Shaping a minibinder against a Rhynchospora acyl-transferase

The starting design is a 71-residue minibinder with a short opening strand and three helices, set against an HXXXD-type acyl-transferase family protein from Rhynchospora. Every structure and binding outcome here comes from computation, and none has been measured.

Target sequence, possibly a single domain: MTLEILQSSLVIPSDDTPRERLSLLNLDRVAVCKHNCTIYLFKNNEGDKDFFSVEVLKSALAKALVMFYPLAGRHIIGHDGRDQIDCNAEGVLFVVARLERTADSIQFEPMSPENRDLFFPKQPQSSSLLEMLQVLCHNSYLSFSYSYKLRFIRIFI

Starting binder: MSKYKRFEEFLKEKPTNEDIIFQILFDAFISIPEEVVKRILKRYGLEDEDIKDALIKLLKSKGIKIYDYEN

A model of the two together, with the target as the first chain:
């Protein structure tokens, strides 16, 4: 079982956004460099031909990135050694793929090794804060959001 | 590494394509460090008492449907 990649693009904010580097406090750096993956399932509405339109989704993403502009940026290490978010508007990877299955036939919990390999690429490492995969299934749509985890909670301390 | 997955499959009201995107970005944005989120929210004149509520309020004021499903 494989994904058929239909398109891949970098979506940039649709308007000018602040160009700045946002520094993180050292005390807030406990767990870095992992992606959280969130999966959204939408059923195909037979009466709405524009629902889950790839070009409309990309346009909406470009618009939303004006408000959420750090998500179009990159994680970097400053010359002082601090983690930073470079709000450089480089863009969000937006991939569209097709899967010749119904979403109901896919078990996400627990995730099988085969499904993990199919949907969760082995990343060397990405400086991107957000990447997206849209999967067109037989009767539904899956959206995968891979957000870079820079969050910090005092988990133990 | 750890991949968390959770999905909402049936919304009471059918979302627009824009609602879908803003929901995904909202979920991703509130997971970045709070200090960064607060700094950015100041651009919109929002208090920093409750970042999630302030952002939901901002998005609703723009006509965007946002679900607060807290995982």
């Amino acid at each position: 079982m494989t994904l058929e990649i239909l398109q891949s693009s970098l979506v940039i904010p649709s308007d000018d956004t602040p160009r700045e580097r946002l520094s993180l406090l050292n005390l807030d750096r406990v767990a870095v460099c992992k992606h959280n993956c969130t999966i959204y399932l939408f059923k195909n509405n037979e009466g709405d031909k524009d629902f889950f339109s790839v070009e409309v989704l990309k346009s909406a993403l470009a618009k939303a990135l004006v408000m959420f502009y750090p998500l179009a940026g990159r994680h970097i290490i400053g010359h002082d050694g601090r983690d930073q978010i470079d709000c450089n508007a480089e863009g969000v990877l937006f991939v569209v793929a097709r899967l010749e299955r119904t979403a109901d036939s896919i078990q996400f919990e627990p995730m099988s090794p085969e499904n993990r390999d199919l949907f969760f690429p082995k990343q060397p490492q990405s400086s991107s804060l957000l990447e997206m995969l849209q999967v067109l299934c037989h009767n539904s749509y899956l959206s995968f959001s891979y957000s870079y985890k820079l969050r910090f909670i005092r988990i133990f301390i | 590494m750890s991949k968390y997955k959770r999905f909402e499959e049936f919304l009471k009201e059918k979302p627009t394509n824009e609602d879908i995107i803003f929901q995904i970005l909202f979920d991703a944005f509130i997971s970045i460090p709070e200090e960064v989120v607060k700094r950015i929210l100041k651009r919109y004149g929002l208090e920093d008492e409750d970042i999630k509520d302030a952002l939901i309020k901002l998005l609703k004021s723009k006509g965007i449907k946002i679900y607060d499903y807290e995982n």

The binder's first helix lays Ile21, Phe22, Leu25 and Phe29 along a largely nonpolar target surface running from Leu57 to Leu71. Its second helix reaches target Leu22, Tyr69 and Pro70, and its third rests on target Met67 and Phe68. Each step makes two binder replacements in the current lead, initially this design, and they are carried forward only if the prediction improves.

What happens with Lys5Ser and Asn17Leu? Predicted affinity holds about level. Binder Leu17 still lies against target Val56 and Leu57, but cannot make asparagine's hydrogen bonds to the backbone of target Asp50 and Phe52. Lys5, on the strand, had only grazed the target. The pose shifts, and the lost bonds appear dispensable here.

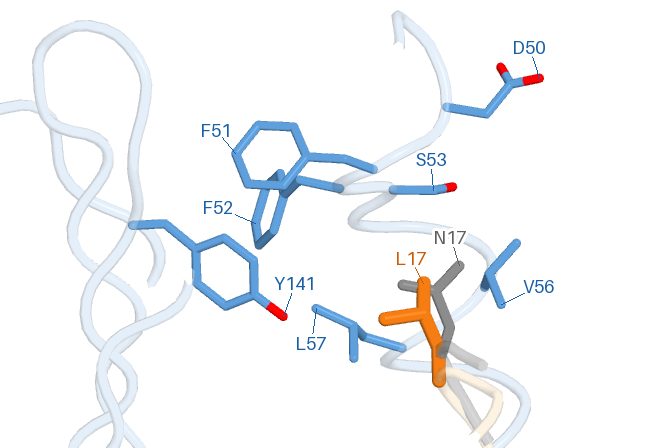
Asn17Leu near target Asp50, Phe52, Val56 and Leu57, with the old side chain gray, the new one orange and target residues blue. The close-ups each come from a single predicted structure, whose polar contacts are dashed; the text counts only contacts that most of the models share.

How do Gln23Ile and Pro33Ile fare? The modelled interaction gets much weaker, and the binder can no longer be placed reliably. Binder Gln23 only brushed target Tyr40, while Pro33 sat against target Leu24 and Phe152. Proline may brace the loop before the second helix, though either replacement could be responsible.

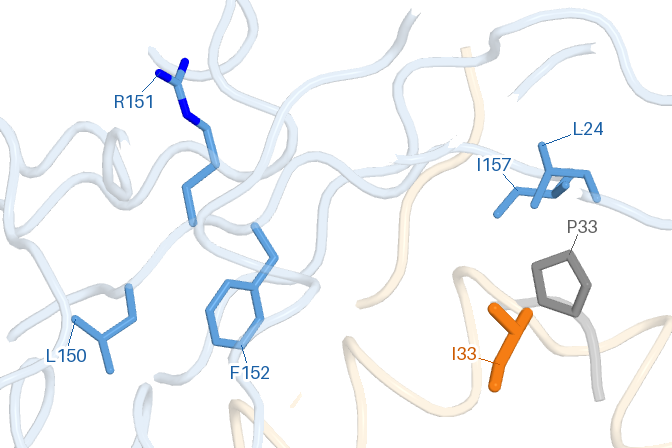
Pro33Ile near target Leu24 and Phe152.

What follows from Phe29Asp and Leu58Arg? Predicted affinity falls. Binder Phe29 covered target Phe68, Pro70 and Leu71, whereas Asp29, in a shifted pose, lies by target Arg151 and Phe152. On the third helix, Arg58 gives up leucine's contact with target Met67. Both put charge where nonpolar surfaces met, a likely cost.

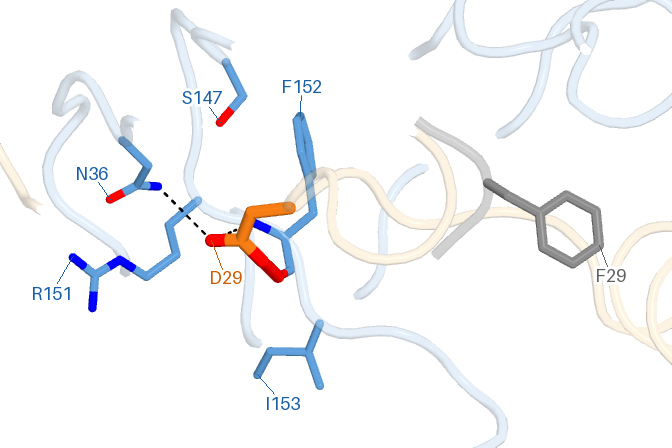
Phe29Asp near target Arg151 and Phe152, with the old binder laid onto the new pose.

Do Lys5Glu and Ile40Leu make a difference? The modelled interaction barely changes. Binder Glu5 finds no lasting partner. In the second helix, Leu40 keeps target Tyr69 but loses Pro70 as the pose moves, suggesting some latitude in this side chain's shape.

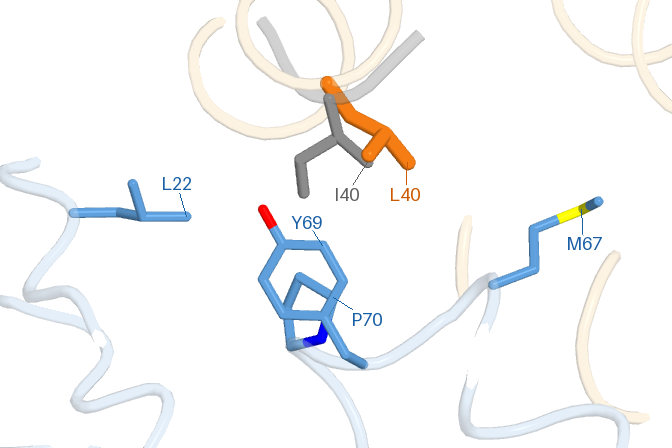
Ile40Leu near target Tyr69 and Pro70.

What about Ile21Gln with Phe29Pro? Predicted affinity drops sharply, and no trustworthy pose emerges. Binder Ile21 nestled against target Leu57, Ala60 and Leu61, a poor setting for a polar amide. Proline removes the Phe29 ring and may also distort the helix.

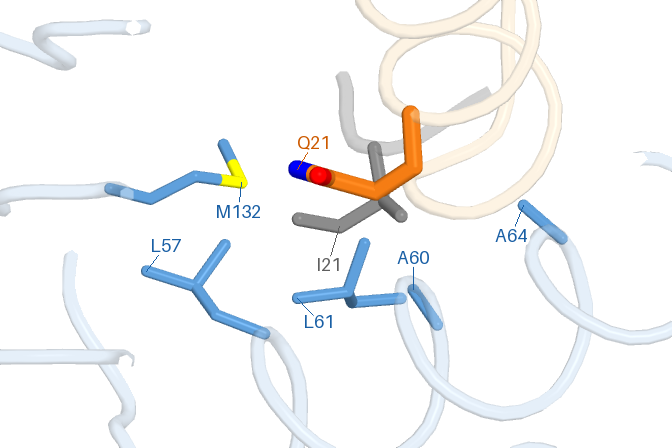
Ile21Gln near target Leu57, Ala60 and Leu61.

Where do Phe22Pro and Leu25Phe lead? The modelled interaction gets weaker. Binder Pro22 loses phenylalanine's hold on target Ala64 and Phe68. Leu25 fitted among target Leu61, Ala64, Leu65, Phe68 and Leu71, but the bulkier Phe25 meets Ala60, Leu61 and Met132 in an altered pose. Crowding, a proline kink or both may be displacing the helix.

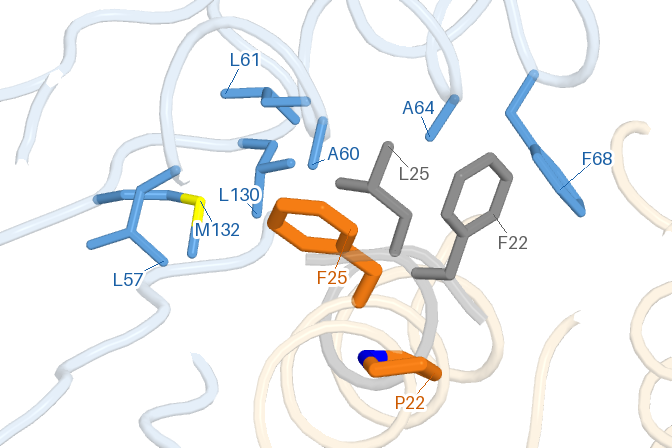
Leu25Phe and Phe22Pro near target Leu61, Ala64, Phe68 and Met132.

How does the design respond to Lys5Ala and Asn17Ile? Predicted affinity declines. Binder Ala5 makes no stable contact, and Ile17 keeps target Val56 and Leu57 without the hydrogen bonds. Leu17 lacked those too, at no evident cost, so their loss is an incomplete explanation. The pose shifts, but the contacts leave the cause unclear.

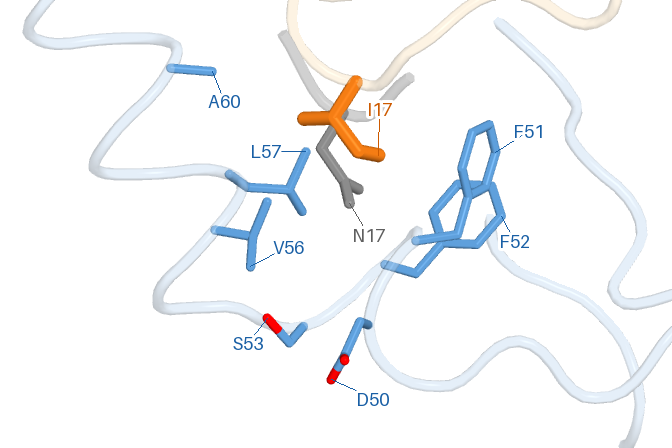
Asn17Ile near target Asp50, Phe52, Val56 and Leu57.

What comes of Ile21Thr and Leu55His? The modelled interaction becomes far weaker, with the binder's position uncertain. Threonine offers target Leu57 and Leu61 less nonpolar surface, and histidine replaces a third-helix leucine that touched target Phe68. As with glutamine, polarity at binder position 21 is suspect, though neither step isolates it.

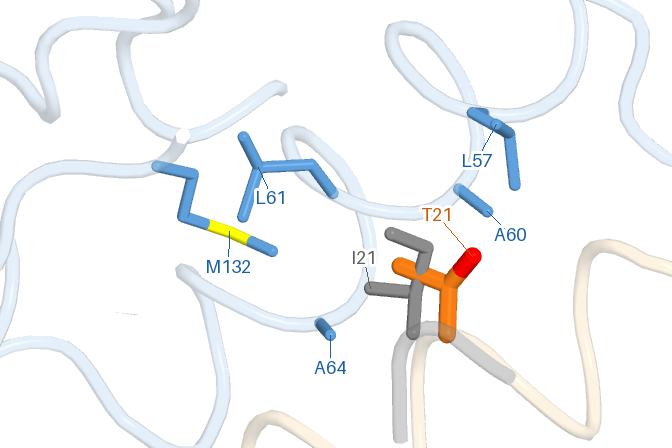
Ile21Thr near target Leu57, Ala60 and Leu61.

Do Phe10Gln and Ile20Arg alter the result? Predicted affinity stays much the same. Binder loop position 10 has no regular partner either way. Arg20 loses target Phe51 but retains Phe42, perhaps through its long hydrocarbon stem. Elsewhere, binder Arg6 gains a salt bridge to target Asp104.

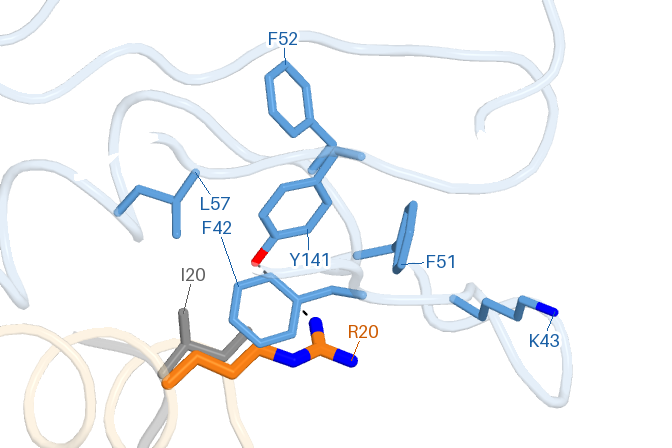
Ile20Arg near target Phe42 and Phe51.

What do Tyr4Ile and Ile32Leu do? Predicted affinity rises, and this design becomes the current lead. Binder Tyr4 had no settled contact, but Ile4 tucks against target Ile39, Phe108 and Glu109. In the loop after the first helix, Leu32 reaches target Leu71, and binder Leu25 also gains target Leu130. The added nonpolar contact probably helps, although the credit cannot be divided.

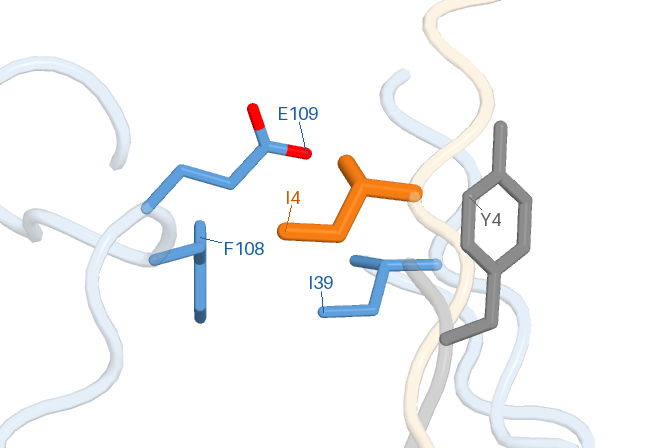
Tyr4Ile near target Ile39, Phe108 and Glu109, with the old binder laid onto the new pose.

What is the effect of Ser31Glu and Ile40Val? The modelled interaction gets stronger, so both join the current lead. Binder Val40 keeps target Tyr69 and Pro70 with a smaller side chain, and nearby Arg43 gains a hydrogen bond to the backbone of target Val66. Glu31, late in the first helix, only skims target Asn36 and Lys149. Attraction to that lysine is conceivable, but the contacts do not clearly explain the gain.

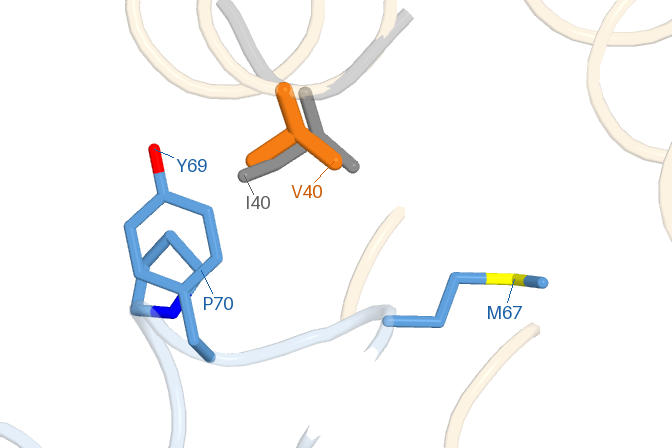
Ile40Val near target Met67, Tyr69 and Pro70.

How do Asp19Glu and Ile66Val compare? Predicted affinity hardly moves. These conservative replacements, in the binder's first helix and a late loop, make no sustained target contact before or after. Binder Arg43 loses its new hydrogen bond, apparently at little cost.

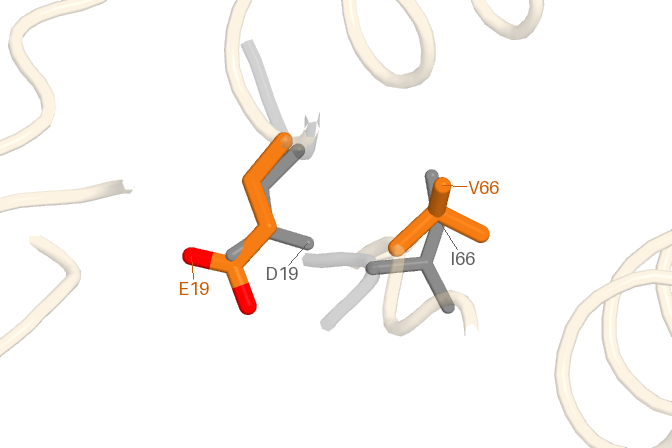
Asp19Glu and Ile66Val, with no target residue close enough to draw.

What results from Pro15Val and Phe29Asp? Predicted affinity falls steeply. Binder Val15, in a loop, gains contact with target Phe51, but Asp29 keeps only target Phe68, abandoning Pro70 and Leu71. Every variant lacking the Phe29 ring has a weaker modelled interaction, which suggests it matters, although each carries a second replacement.

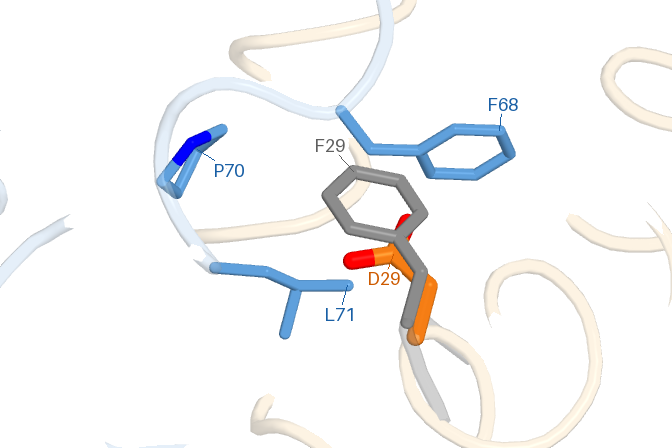
Phe29Asp near target Phe68, Pro70 and Leu71.

And Ile4Lys with Tyr44Val? The modelled interaction weakens greatly. Binder Lys4 leaves isoleucine's site among target Ile39, Leu41, Phe108 and Glu109. The pose changes, and binder Lys3 loses its backbone hydrogen bonds to target Cys37 and Ile39. Val44, in the second helix, scarcely reaches target Met67, which tyrosine covered. A charge at position 4 plausibly unseats the strand, though Val44 may contribute.

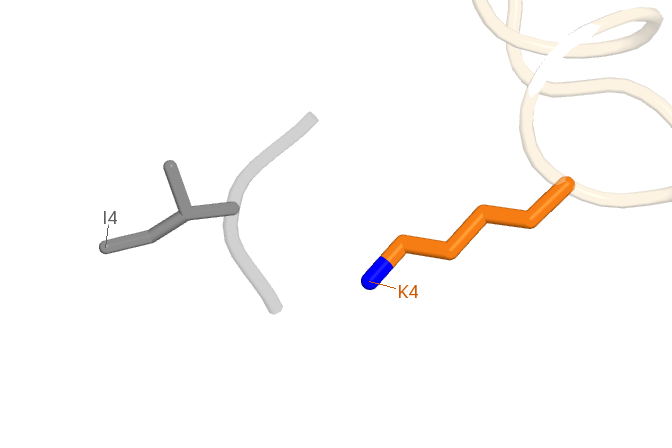
Ile4Lys, with the old binder laid onto the new pose and no target residue close enough to draw.

Where do Glu18Arg and Glu31Asp leave the design? Predicted affinity is essentially unchanged. Binder Arg18 forfeits glutamate's salt bridge to target Lys63, and Asp31 remains at the fringe of target Asn36 and Lys149. The bridge seems to add little, perhaps because water competes for both charges.

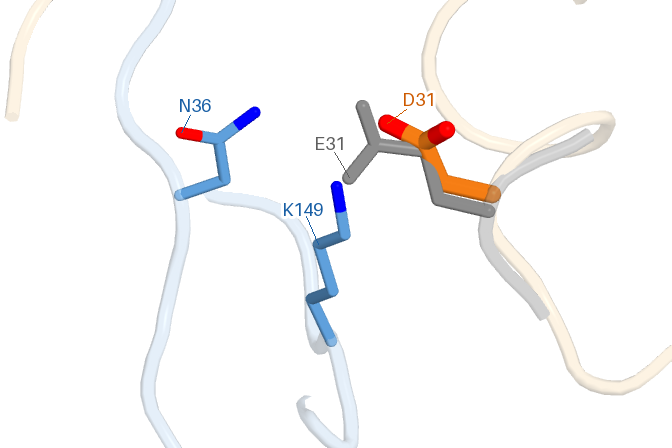
Glu31Asp near target Asn36 and Lys149.

How do Phe26Met and Glu35Tyr turn out? The modelled interaction is about as strong as before. Binder position 26 only grazes target Phe68 with either side chain. In the second helix, Tyr35 trades a hydrogen bond to the backbone of target Leu25 for contact with target Leu22 and Ser23, seemingly an even exchange.

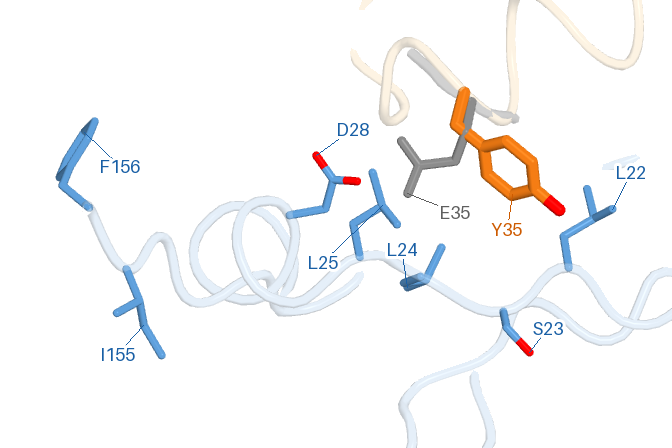
Glu35Tyr near target Leu22, Ser23 and Leu25.

What happens with Arg6Met and Phe7Leu? Predicted affinity remains similar. Binder Met6 rests on target Leu41 as arginine did. Leu7 keeps target Tyr40 and Phe42, though its backbone hydrogen bond to Leu41 goes. Aliphatic side chains appear sufficient at this end of the strand.

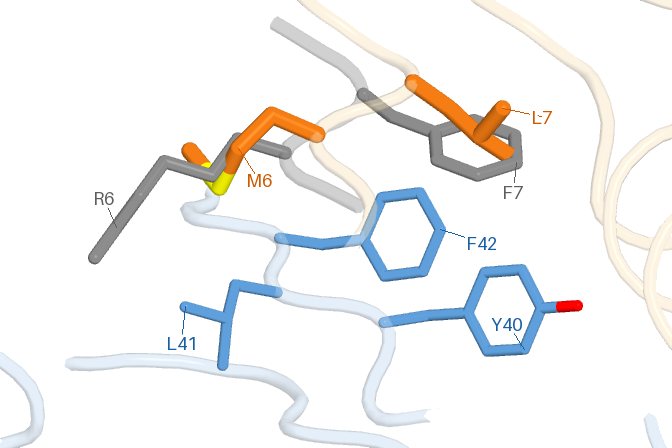
Phe7Leu and Arg6Met near target Tyr40, Leu41 and Phe42.

The best design overall carries Tyr4Ile, Ser31Glu, Ile32Leu and Ile40Val. Its predicted affinity is far above that of the start, and its interface is modelled with confidence.

Final binder: MSKIKRFEEFLKEKPTNEDIIFQILFDAFIELPEEVVKRVLKRYGLEDEDIKDALIKLLKSKGIKIYDYEN

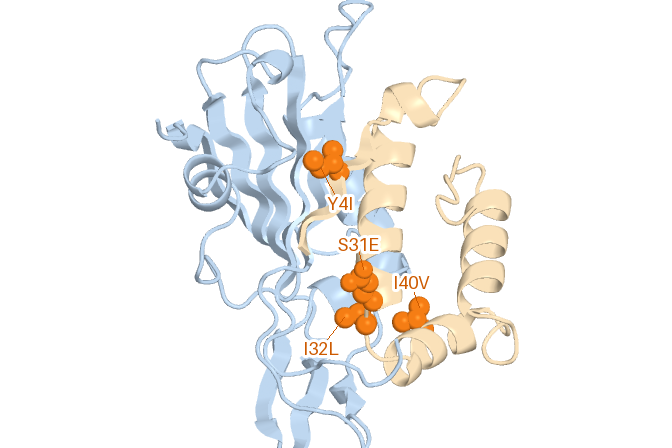
The final complex, with the target pale blue, the binder pale orange and side chains differing from the start as orange spheres.

With every replacement tried in a pair, the lessons for single positions are inferences. The predictions favor a nonpolar face on the binder's first helix: Ile21 against target Leu57 and Leu61, Phe22 against Ala64 and Phe68, Leu25 among Leu61, Leu65 and Leu71, and an aromatic Phe29 over Phe68 and Pro70. They also favor a branched aliphatic residue at binder position 4, beside target Ile39 and Phe108, with the strand hydrogen-bonded along target Cys37 to Leu41. Binder Leu32 at target Leu71, a small nonpolar residue at position 40 by target Pro70, and nonpolar cover for target Met67 complete the preferred arrangement.

Binder positions 6, 7, 10, 18, 19, 20, 26, 35 and 66 appear more tolerant. The predictions argue against charged or polar side chains at positions 4, 21 and 29, proline in the first helix and extra bulk at position 25, and more tentatively against replacing Pro33 or placing isoleucine at position 17.